An antibody Fv against the RCK domain of BF1818

The target is the RCK C-terminal domain of BF1818, an uncharacterized transporter from Bacteroides fragilis. The site spans several strands and their neighbouring loops.

Target sequence: LEVQEKDDANKTYIAAFQVHNPAIFNKSIKDIAHMSYPKFVISRLWRDGNVSIPTSEKIIKEGDRLLVVTSEKDALALTVLFGE

Starting design: VH: QVQLVESGGGVVRPGRSLRLSCAASGFTFSDYEMNWVRQAPGKGLEWVAYINIYGNLIYYRDSVKGRFTISRDDSKNTLYLQMNSLRTEDTAVYYCARGAQGEAEGPPLVAGMAVWGLGTTVTVSS VL: DIVMTQSPLSLSVTPGEPASISCRSSQSLVQLEGINFLDWYLQKPGHSPQLLIYLASDRASGVPDRFSGSGSGTEYTLKISRVEAEDVGVYYCMQSVGLLSTFGQGTKLEIK

Folding the sequences together gives this model.
């Protein structure tokens, strides 16, 4: 998926991350968002061959792949959070 | 029975506004992503706008961005499309379509727009 | 934006015979470890669209097994193994890999 850019400070980015940071293993999306200063929305989750739309209660596991919507300024910080 | 019913279409002059509503019943509206899709007379389908389950992710096709606003009121089980600065090329049947369901557990969701309304007609004519 | 191109745009089929419709995208529709974000819809004359196939190959509820989808990347195919009179209408592919969904132009299927 190609992230579309514009010359705008609030530009929206979509990027895929794979979960490798042990700090977020076995936490709900709600709890991960509470730990994170960057704002994000998880649009889709892939696990074990299946795609789904996670609610905030979904528990994140090592190796999950997440399609994440965020702002341009926050995209690099989310790489640290998820561990891609 | 799962149902989506659009209303609010009509005939208006260019530059005017209309507000479309889509009343949902038979399912938990707040769990689903929602879309507007339109179809000009004799033409194909054209996606217009999307809103996610929490209302915090919203996207528009470029030709309507800045003029149209999608919103949802989960307490009323209703999706809205506010259409400002209407142009003749906005003339179409407008469909409300239910997207995928959010879930924390359970089997994989059906992706795609599985439930559609009957549409409401918007005609923009001078 | 991702451009979706269908072929053919019109198709006339003898009842009982197979039909095949292609859809090509200007960019890959693959994301999340090999998931193809491509749907197929049918709009019968005088009706709202209905979902046939999602994620390139999964049949929606109630869709007969004579409909199948395949493909990956930038090229996708909808097949109808034995066309019936009720299959008449316009078929659309749609990508949903990006934030901005786009439909193909449509393929009109008629009975010969």
């Amino acid at each position: 998926l190609e992230v579309q850019e514009k010359d705008d400070a609030n530009k929206t980015y979509i990027a895929a991350f794979q979960v490798h940071n042990p700090a977020i293993f076995n936490k709900s999306i709600k709890d991960i968002a509470h730990m994170s200063y960057p704002k994000f929305v998880i649009s889709r989750l892939w696990r074990d061959g299946n795609v789904s739309i996670p609610t905030s209660e979904k528990i994140i596991k090592e190796g999950d792949r997440l399609l994440v919507v965020t702002s341009e300024k926050d995209a690099l910080a989310l790489t640290v959070l998820f561990g891609e | 029975q799962v149902q989506l019913v659009e209303s609010g279409g009509g005939v208006v002059r260019p530059g005017r506004s209309l507000r479309l509503s889509c009343a949902a019943s038979g399912f938990t509206f707040s769990d689903y992503e929602m879309n507007w899709v339109r179809q000009a007379p004799g033409k194909g389908l054209e996606w217009v706008a999307y809103i996610n389950i929490y209302g915090n992710l919203i996207y528009y096709r470029d030709s309507v961005k800045g003029r149209f606003t999608i919103s949802r009121d989960d307490s009323k089980n209703t999706l809205y499309l506010q259409m400002n600065s209407l142009r003749t090329e906005d003339t179409a049947v407008y469909y409300c379509a239910r997207g995928a369901q959010g879930e924390a557990e359970g089997p994989p969701l059906v992706a795609g727009m599985a439930v559609w309304g009957l549409g409401t007609t918007v005609t923009v004519s001078s | 934006d991702i451009v979706m191109t269908q072929s053919p745009l019109s198709l006339s089929v003898t009842p009982g015979e197979p039909a095949s419709i292609s859809c090509r995208s200007s960019q890959s529709l693959v994301q999340l470890e090999g998931i193809n974000f491509l749907d197929w819809y049918l709009q019968k004359p005088g009706h709202s669209p209905q979902l046939l196939i999602y994620l390139a190959s999964d049949r929606a509820s109630g869709v007969p097994d004579r409909f199948s989808g395949s493909g990956s990347g930038t090229e996708y195919t909808l097949k109808i193994s034995r066309v019936e009179a009720e299959d008449v209408g316009v078929y659309y592919c749609m990508q949903s890999v990006g934030l901005l969904s786009t439909f193909g132009q449509g393929t009109k299927l008629e009975i010969k």

HC and LC mark the binder's heavy and light chains, each numbered sequentially. The target offers hydrophobic side chains, including Val41, Trp46, Val51, Ile53 and Leu67, alongside the positive charges of Arg44, Lys58 and Arg65. Structures and outcomes are computed rather than measured, with each effect drawn from a comparison of predicted interfaces.

1. The mutant carries HC N56M, HC Y59M and LC Q27H. HC Tyr59 rests on target Thr12, while HC Asn56 and LC Gln27 graze target Val41 and Glu2, respectively. If the binder undergoes these changes, its complex is predicted to form about as readily, so the start remains the best design so far. HC Met59 meets target Val3 and Ile14, but the other new residues find no steady partner. Gains and losses elsewhere may cancel.

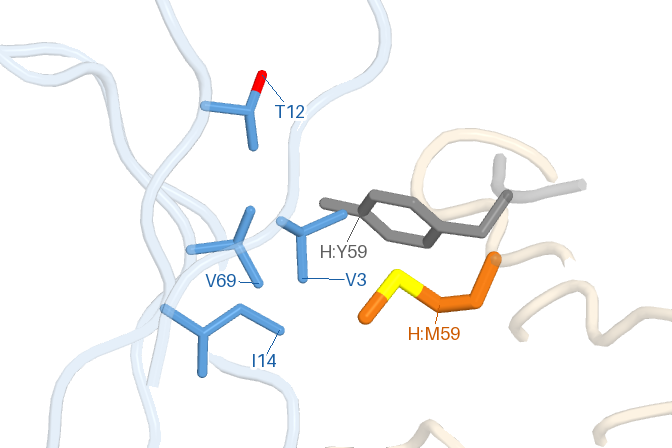
HC Y59M (old side chain gray, new orange) with target Val3, Thr12, Ile14 and Val69 (blue). Dashes in these pictures mark polar contacts in a single prediction; only those that persist from model to model count as bonds in the text.

2. HC E33F comes with LC Q31L. HC Glu33 forms a salt bridge with target Arg44 and touches Ile53; LC Gln31 brushes target Leu1, Ala16 and Leu67. In this mutant, interaction is predicted to be strongly disfavoured, and it is dropped. No reliable pose emerges. Losing the charge pair is a plausible cause, though neither change is isolated.

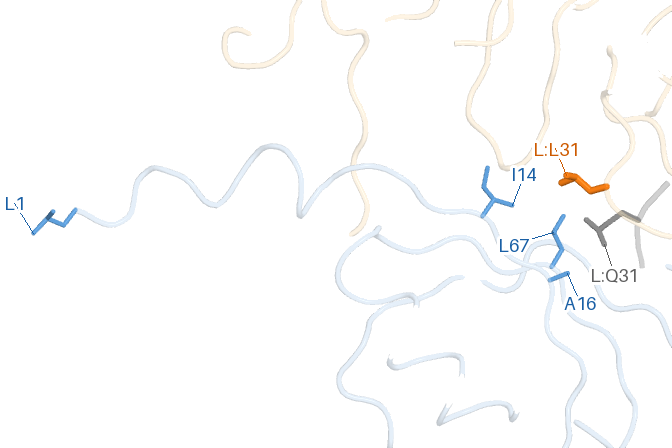
LC Q31L with target Leu1, Ile14, Ala16 and Leu67.

3. The changes are HC Y50R, LC L32Y and LC L99V. HC Tyr50 grazes target Arg44, LC Leu32 nestles among target Trp46, Arg65, Leu66 and Leu67, and LC Leu99 meets target Ile14. This mutant is expected to bind far less tightly than the best design so far. Its placement is uncertain, so repulsion from target Arg44 or crowding around the new tyrosine remains conjecture.

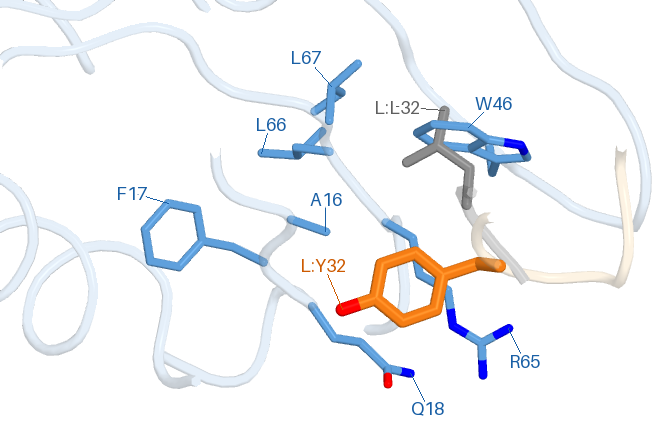
LC L32Y with target Ala16, Trp46, Arg65 and Leu67.

4. HC G102F and E103K alter CDR-H3. HC Gly102 skims target Ile53 and Thr55; HC Glu103 hydrogen-bonds to their backbones and to target Ser52, and pairs with target Lys58. With these changes, the complex is predicted to form far less readily, and neither is kept. There is no dependable pose, but added bulk and reversed charge could each unsettle this loop.

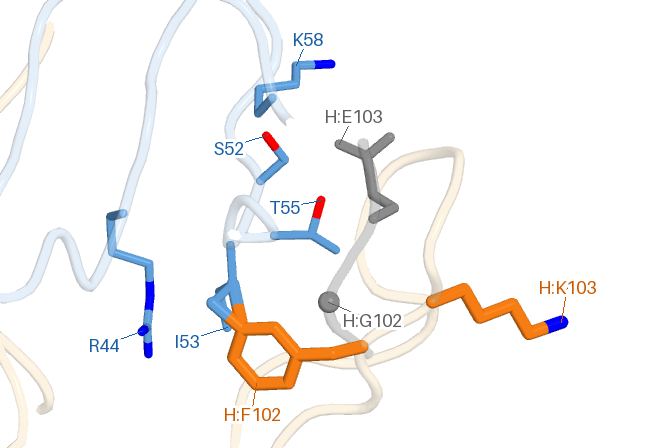
HC G102F and E103K with target Ser52, Ile53, Thr55 and Lys58.

5. HC N56K and LC L55I replace an asparagine grazing target Val41 and a leucine lying against target Val51. Under these changes, modelled interaction is disfavoured, and the start stays. The binder cannot be placed reliably, so contacts offer no explanation.

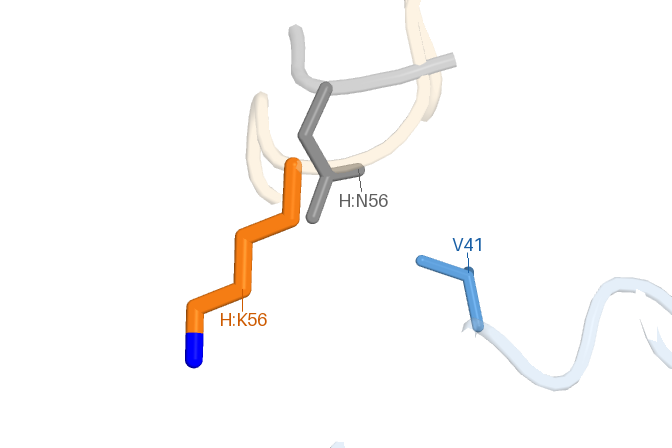
HC N56K with target Val41.

6. This mutant combines HC N52F, HC G102L and LC E33N. HC Asn52 brushes target Val41, HC Gly102 skims target Ile53 and Thr55, and LC Glu33 forms a salt bridge with target Arg65. It is predicted to bind far less tightly than the best design so far. Its pose is unresolved, though it shares with mutant 4 a bulky residue at HC 102, where room may be limited.

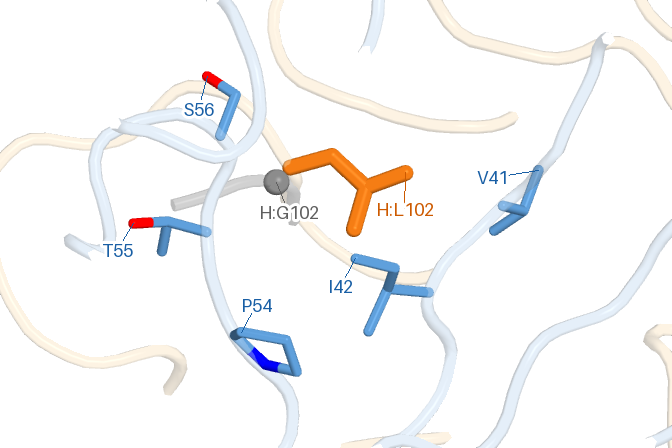
HC G102L, with the old binder overlaid on the new pose, and target Val41, Pro54, Thr55 and Ser56.

7. HC E103D shortens the acid paired with target Lys58, and HC P108I replaces a proline against target Asn50. If the binder takes both, the complex is expected to form about as readily; neither is carried forward. HC Asp103 keeps the salt bridge and the backbone bond to target Ile53, which may explain the tolerance. HC Ile108 makes no lasting contact.

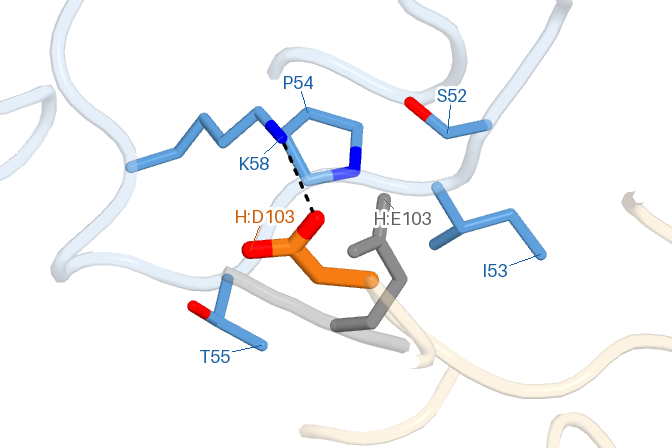
HC E103D with target Ser52, Ile53, Pro54, Thr55 and Lys58.

8. HC I53P accompanies LC L100T. HC Ile53 leans on target Thr55, while LC Leu100 has no steady partner. Predicted interaction is essentially unaffected, and the start is retained. Neither new residue engages the target steadily, and the binder shifts, losing its salt bridge to target Arg44. Fresh packing against target Ile14, Val41 and Ser52 may compensate.

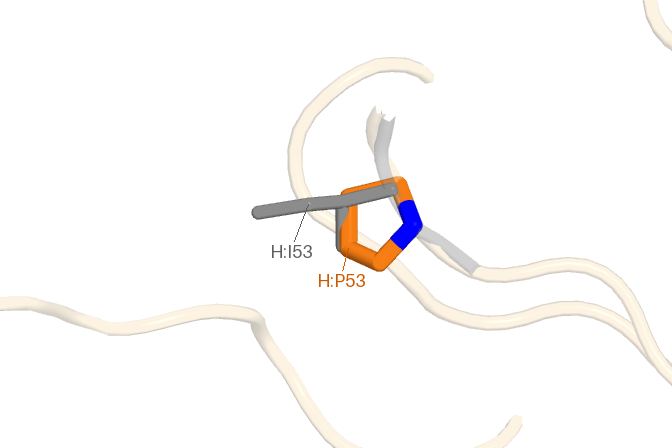
HC I53P, with the old binder overlaid on the new pose and no target residue near enough to draw.

9. HC E33W and LC Q31V replace the partner of target Arg44 and the glutamine brushing target Leu1, Ala16 and Leu67. The mutant is expected to bind much less tightly than the best design so far. No trustworthy pose results. As in mutant 2, the lost acid is a suspect, but LC Gln31 again changes with it.

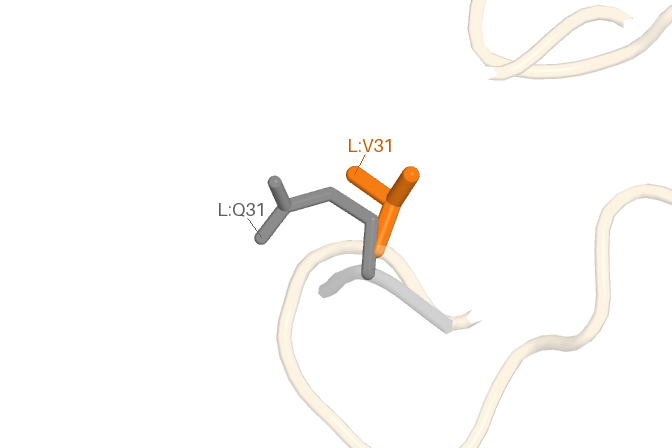
LC Q31V, with the old binder overlaid on the new pose and no target residue near enough to draw.

10. HC I58K joins LC L32I and E33N. HC Ile58 has no steady contact, LC Leu32 sits against target Trp46 and Arg65 through Leu67, and LC Glu33 pairs with target Arg65. With these changes, the complex is predicted to form less readily, and they are discarded. LC Ile32 keeps a backbone hydrogen bond with target Trp46 but packs only against Arg65, while LC Asn33 trades the salt bridge for contact with target Trp46. Isoleucine, branched near the backbone, may fill this patch poorly.

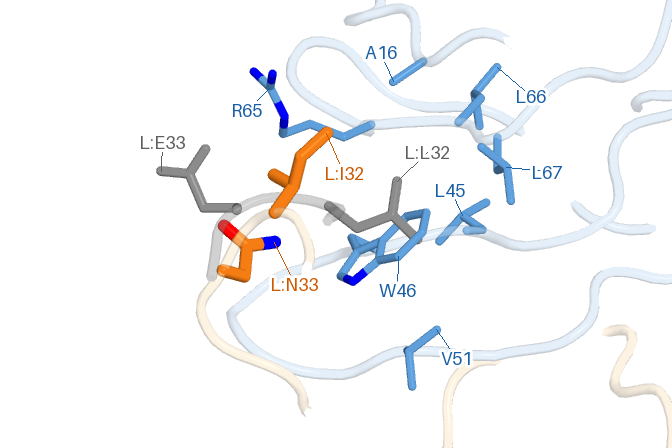
LC L32I and E33N with target Trp46, Arg65, Leu66 and Leu67.

11. HC E103Y, LC Q27Y and LC L99M replace residues that respectively pair with target Lys58, graze Glu2 and touch Ile14. In this mutant, computed interaction is about unchanged, so the start stands. HC Tyr103 keeps the backbone bonds to target Ile53 and Thr55, LC Tyr27 reaches target Leu1, and LC Met99 meets target Arg44. These contacts may offset the lost salt bridges to target Lys58 and Arg65.

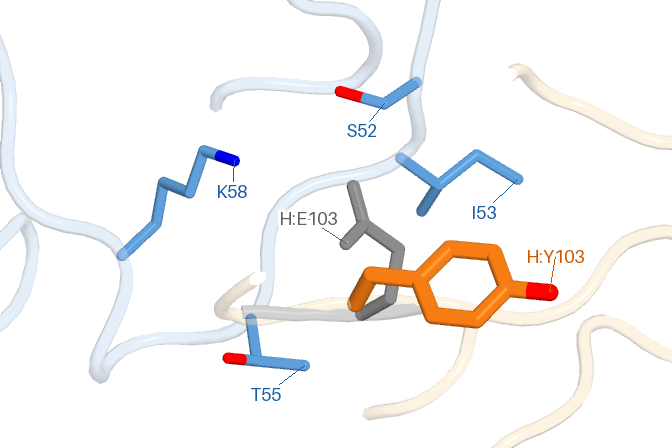
HC E103Y with target Ser52, Ile53, Thr55 and Lys58.

12. LC L32F and I35T change two CDR-L1 residues that lie against target Trp46. This mutant is predicted to bind more tightly than the best design so far, and replaces it. LC Phe32 contacts target Ala16, Trp46, Arg65 and Leu67, and LC Thr35 hydrogen-bonds to target Trp46. A flat ring may cover the patch better while the hydroxyl gives the tryptophan a polar partner, but their contributions cannot be separated.

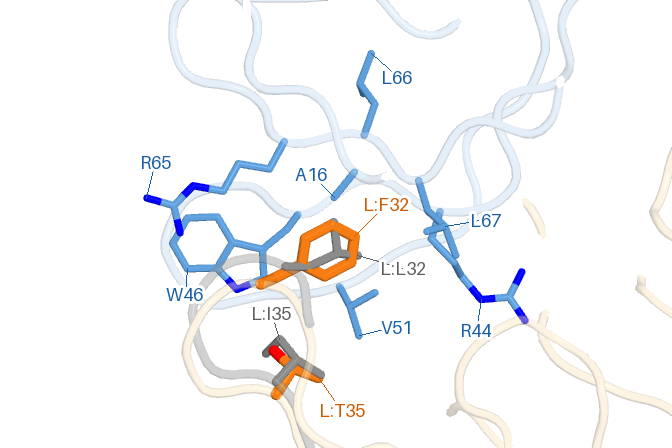
LC L32F and I35T with target Ala16, Trp46, Arg65 and Leu67.

13. HC N52F, Q101G and E105D are added to mutant 12. HC Asn52 and Gln101 lightly touch target Val41 and Ile53, respectively; HC Glu105 has no steady partner. With these changes, the complex is predicted to form more readily, and all are carried forward. HC Phe52 spreads over target Val41, Ser43 and Ile53, while the other two gain no contacts. Burial of hydrophobic surface is a likely reason, although altered CDR-H3 flexibility may contribute. The same phenylalanine appears in mutant 6, suggesting that its companions or background matter there.

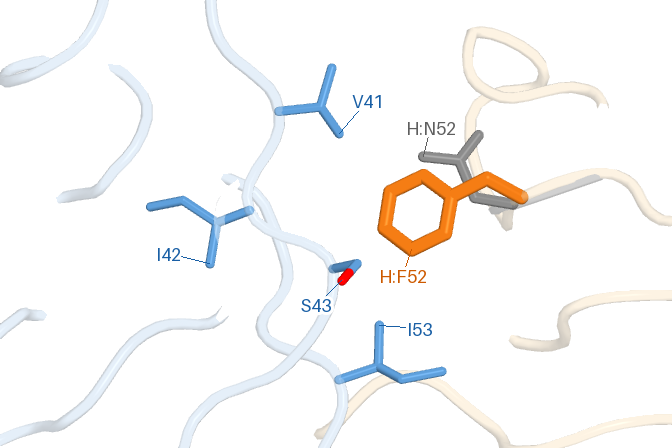
HC N52F with target Val41, Ile42, Ser43 and Ile53.

14. HC E33Y and LC E33Y replace the acids paired with target Arg44 and Arg65, respectively. Under these changes, interaction is predicted to be strongly disfavoured, and mutant 13 stays. The pose is uncertain, but the result fits a recurring intolerance of aromatic residues at HC 33.

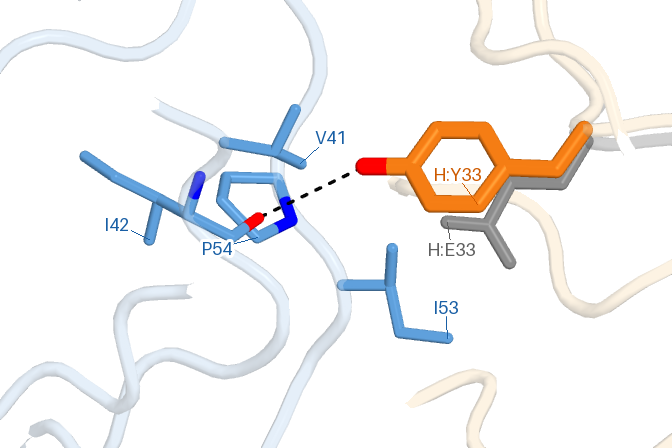
HC E33Y, with the old binder overlaid on the new pose, and target Val41, Ile42, Ile53 and Pro54.

15. HC G102A and LC E33G replace a glycine skimming target Ile53 and the acid paired with target Arg65. By prediction, this mutant may well bind slightly more tightly than the best design so far, and it is kept. HC Ala102 rests on target Ile53, while LC Gly33 only brushes target Arg65. A methyl group seems to fit where larger groups may not, and this salt bridge appears dispensable.

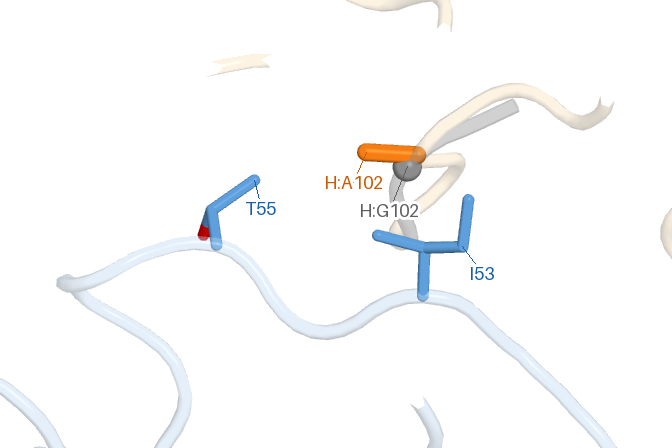
HC G102A with target Ile53 and Thr55.

Mutant 15 is the overall best, carrying HC N52F, Q101G, G102A and E105D with LC L32F, E33G and I35T. It is predicted to be far better than the start, with moderate confidence in the modelled interface.

Final design: VH: QVQLVESGGGVVRPGRSLRLSCAASGFTFSDYEMNWVRQAPGKGLEWVAYIFIYGNLIYYRDSVKGRFTISRDDSKNTLYLQMNSLRTEDTAVYYCARGAGAEADGPPLVAGMAVWGLGTTVTVSS VL: DIVMTQSPLSLSVTPGEPASISCRSSQSLVQFGGTNFLDWYLQKPGHSPQLLIYLASDRASGVPDRFSGSGSGTEYTLKISRVEAEDVGVYYCMQSVGLLSTFGQGTKLEIK

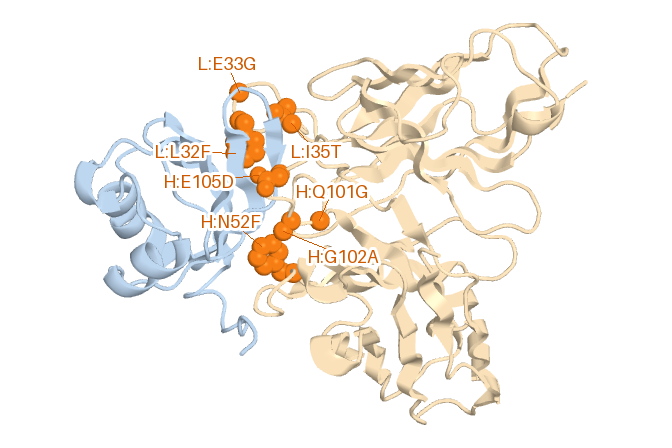
The final complex, with the target pale blue, the binder pale orange and side chains that differ from the start as orange spheres.

The predictions favour a binder that covers two largely hydrophobic patches. Around target Val41 and Ile53, they favour an aromatic HC Phe52, aliphatic HC Ile53 and Leu57, and small alanines at HC 100 and 102, with HC Glu33 pairing with target Arg44. Around target Trp46, Val51 and Leu67, they favour LC Phe32 together with a small polar LC Thr35, supported by LC Phe37. Salt bridges to target Lys58 and Arg65 seem less important. The changes to avoid are aromatics at HC 33, bulky residues at HC 102 and, more tentatively, isoleucine or tyrosine at LC 32, though each is seen only alongside other changes.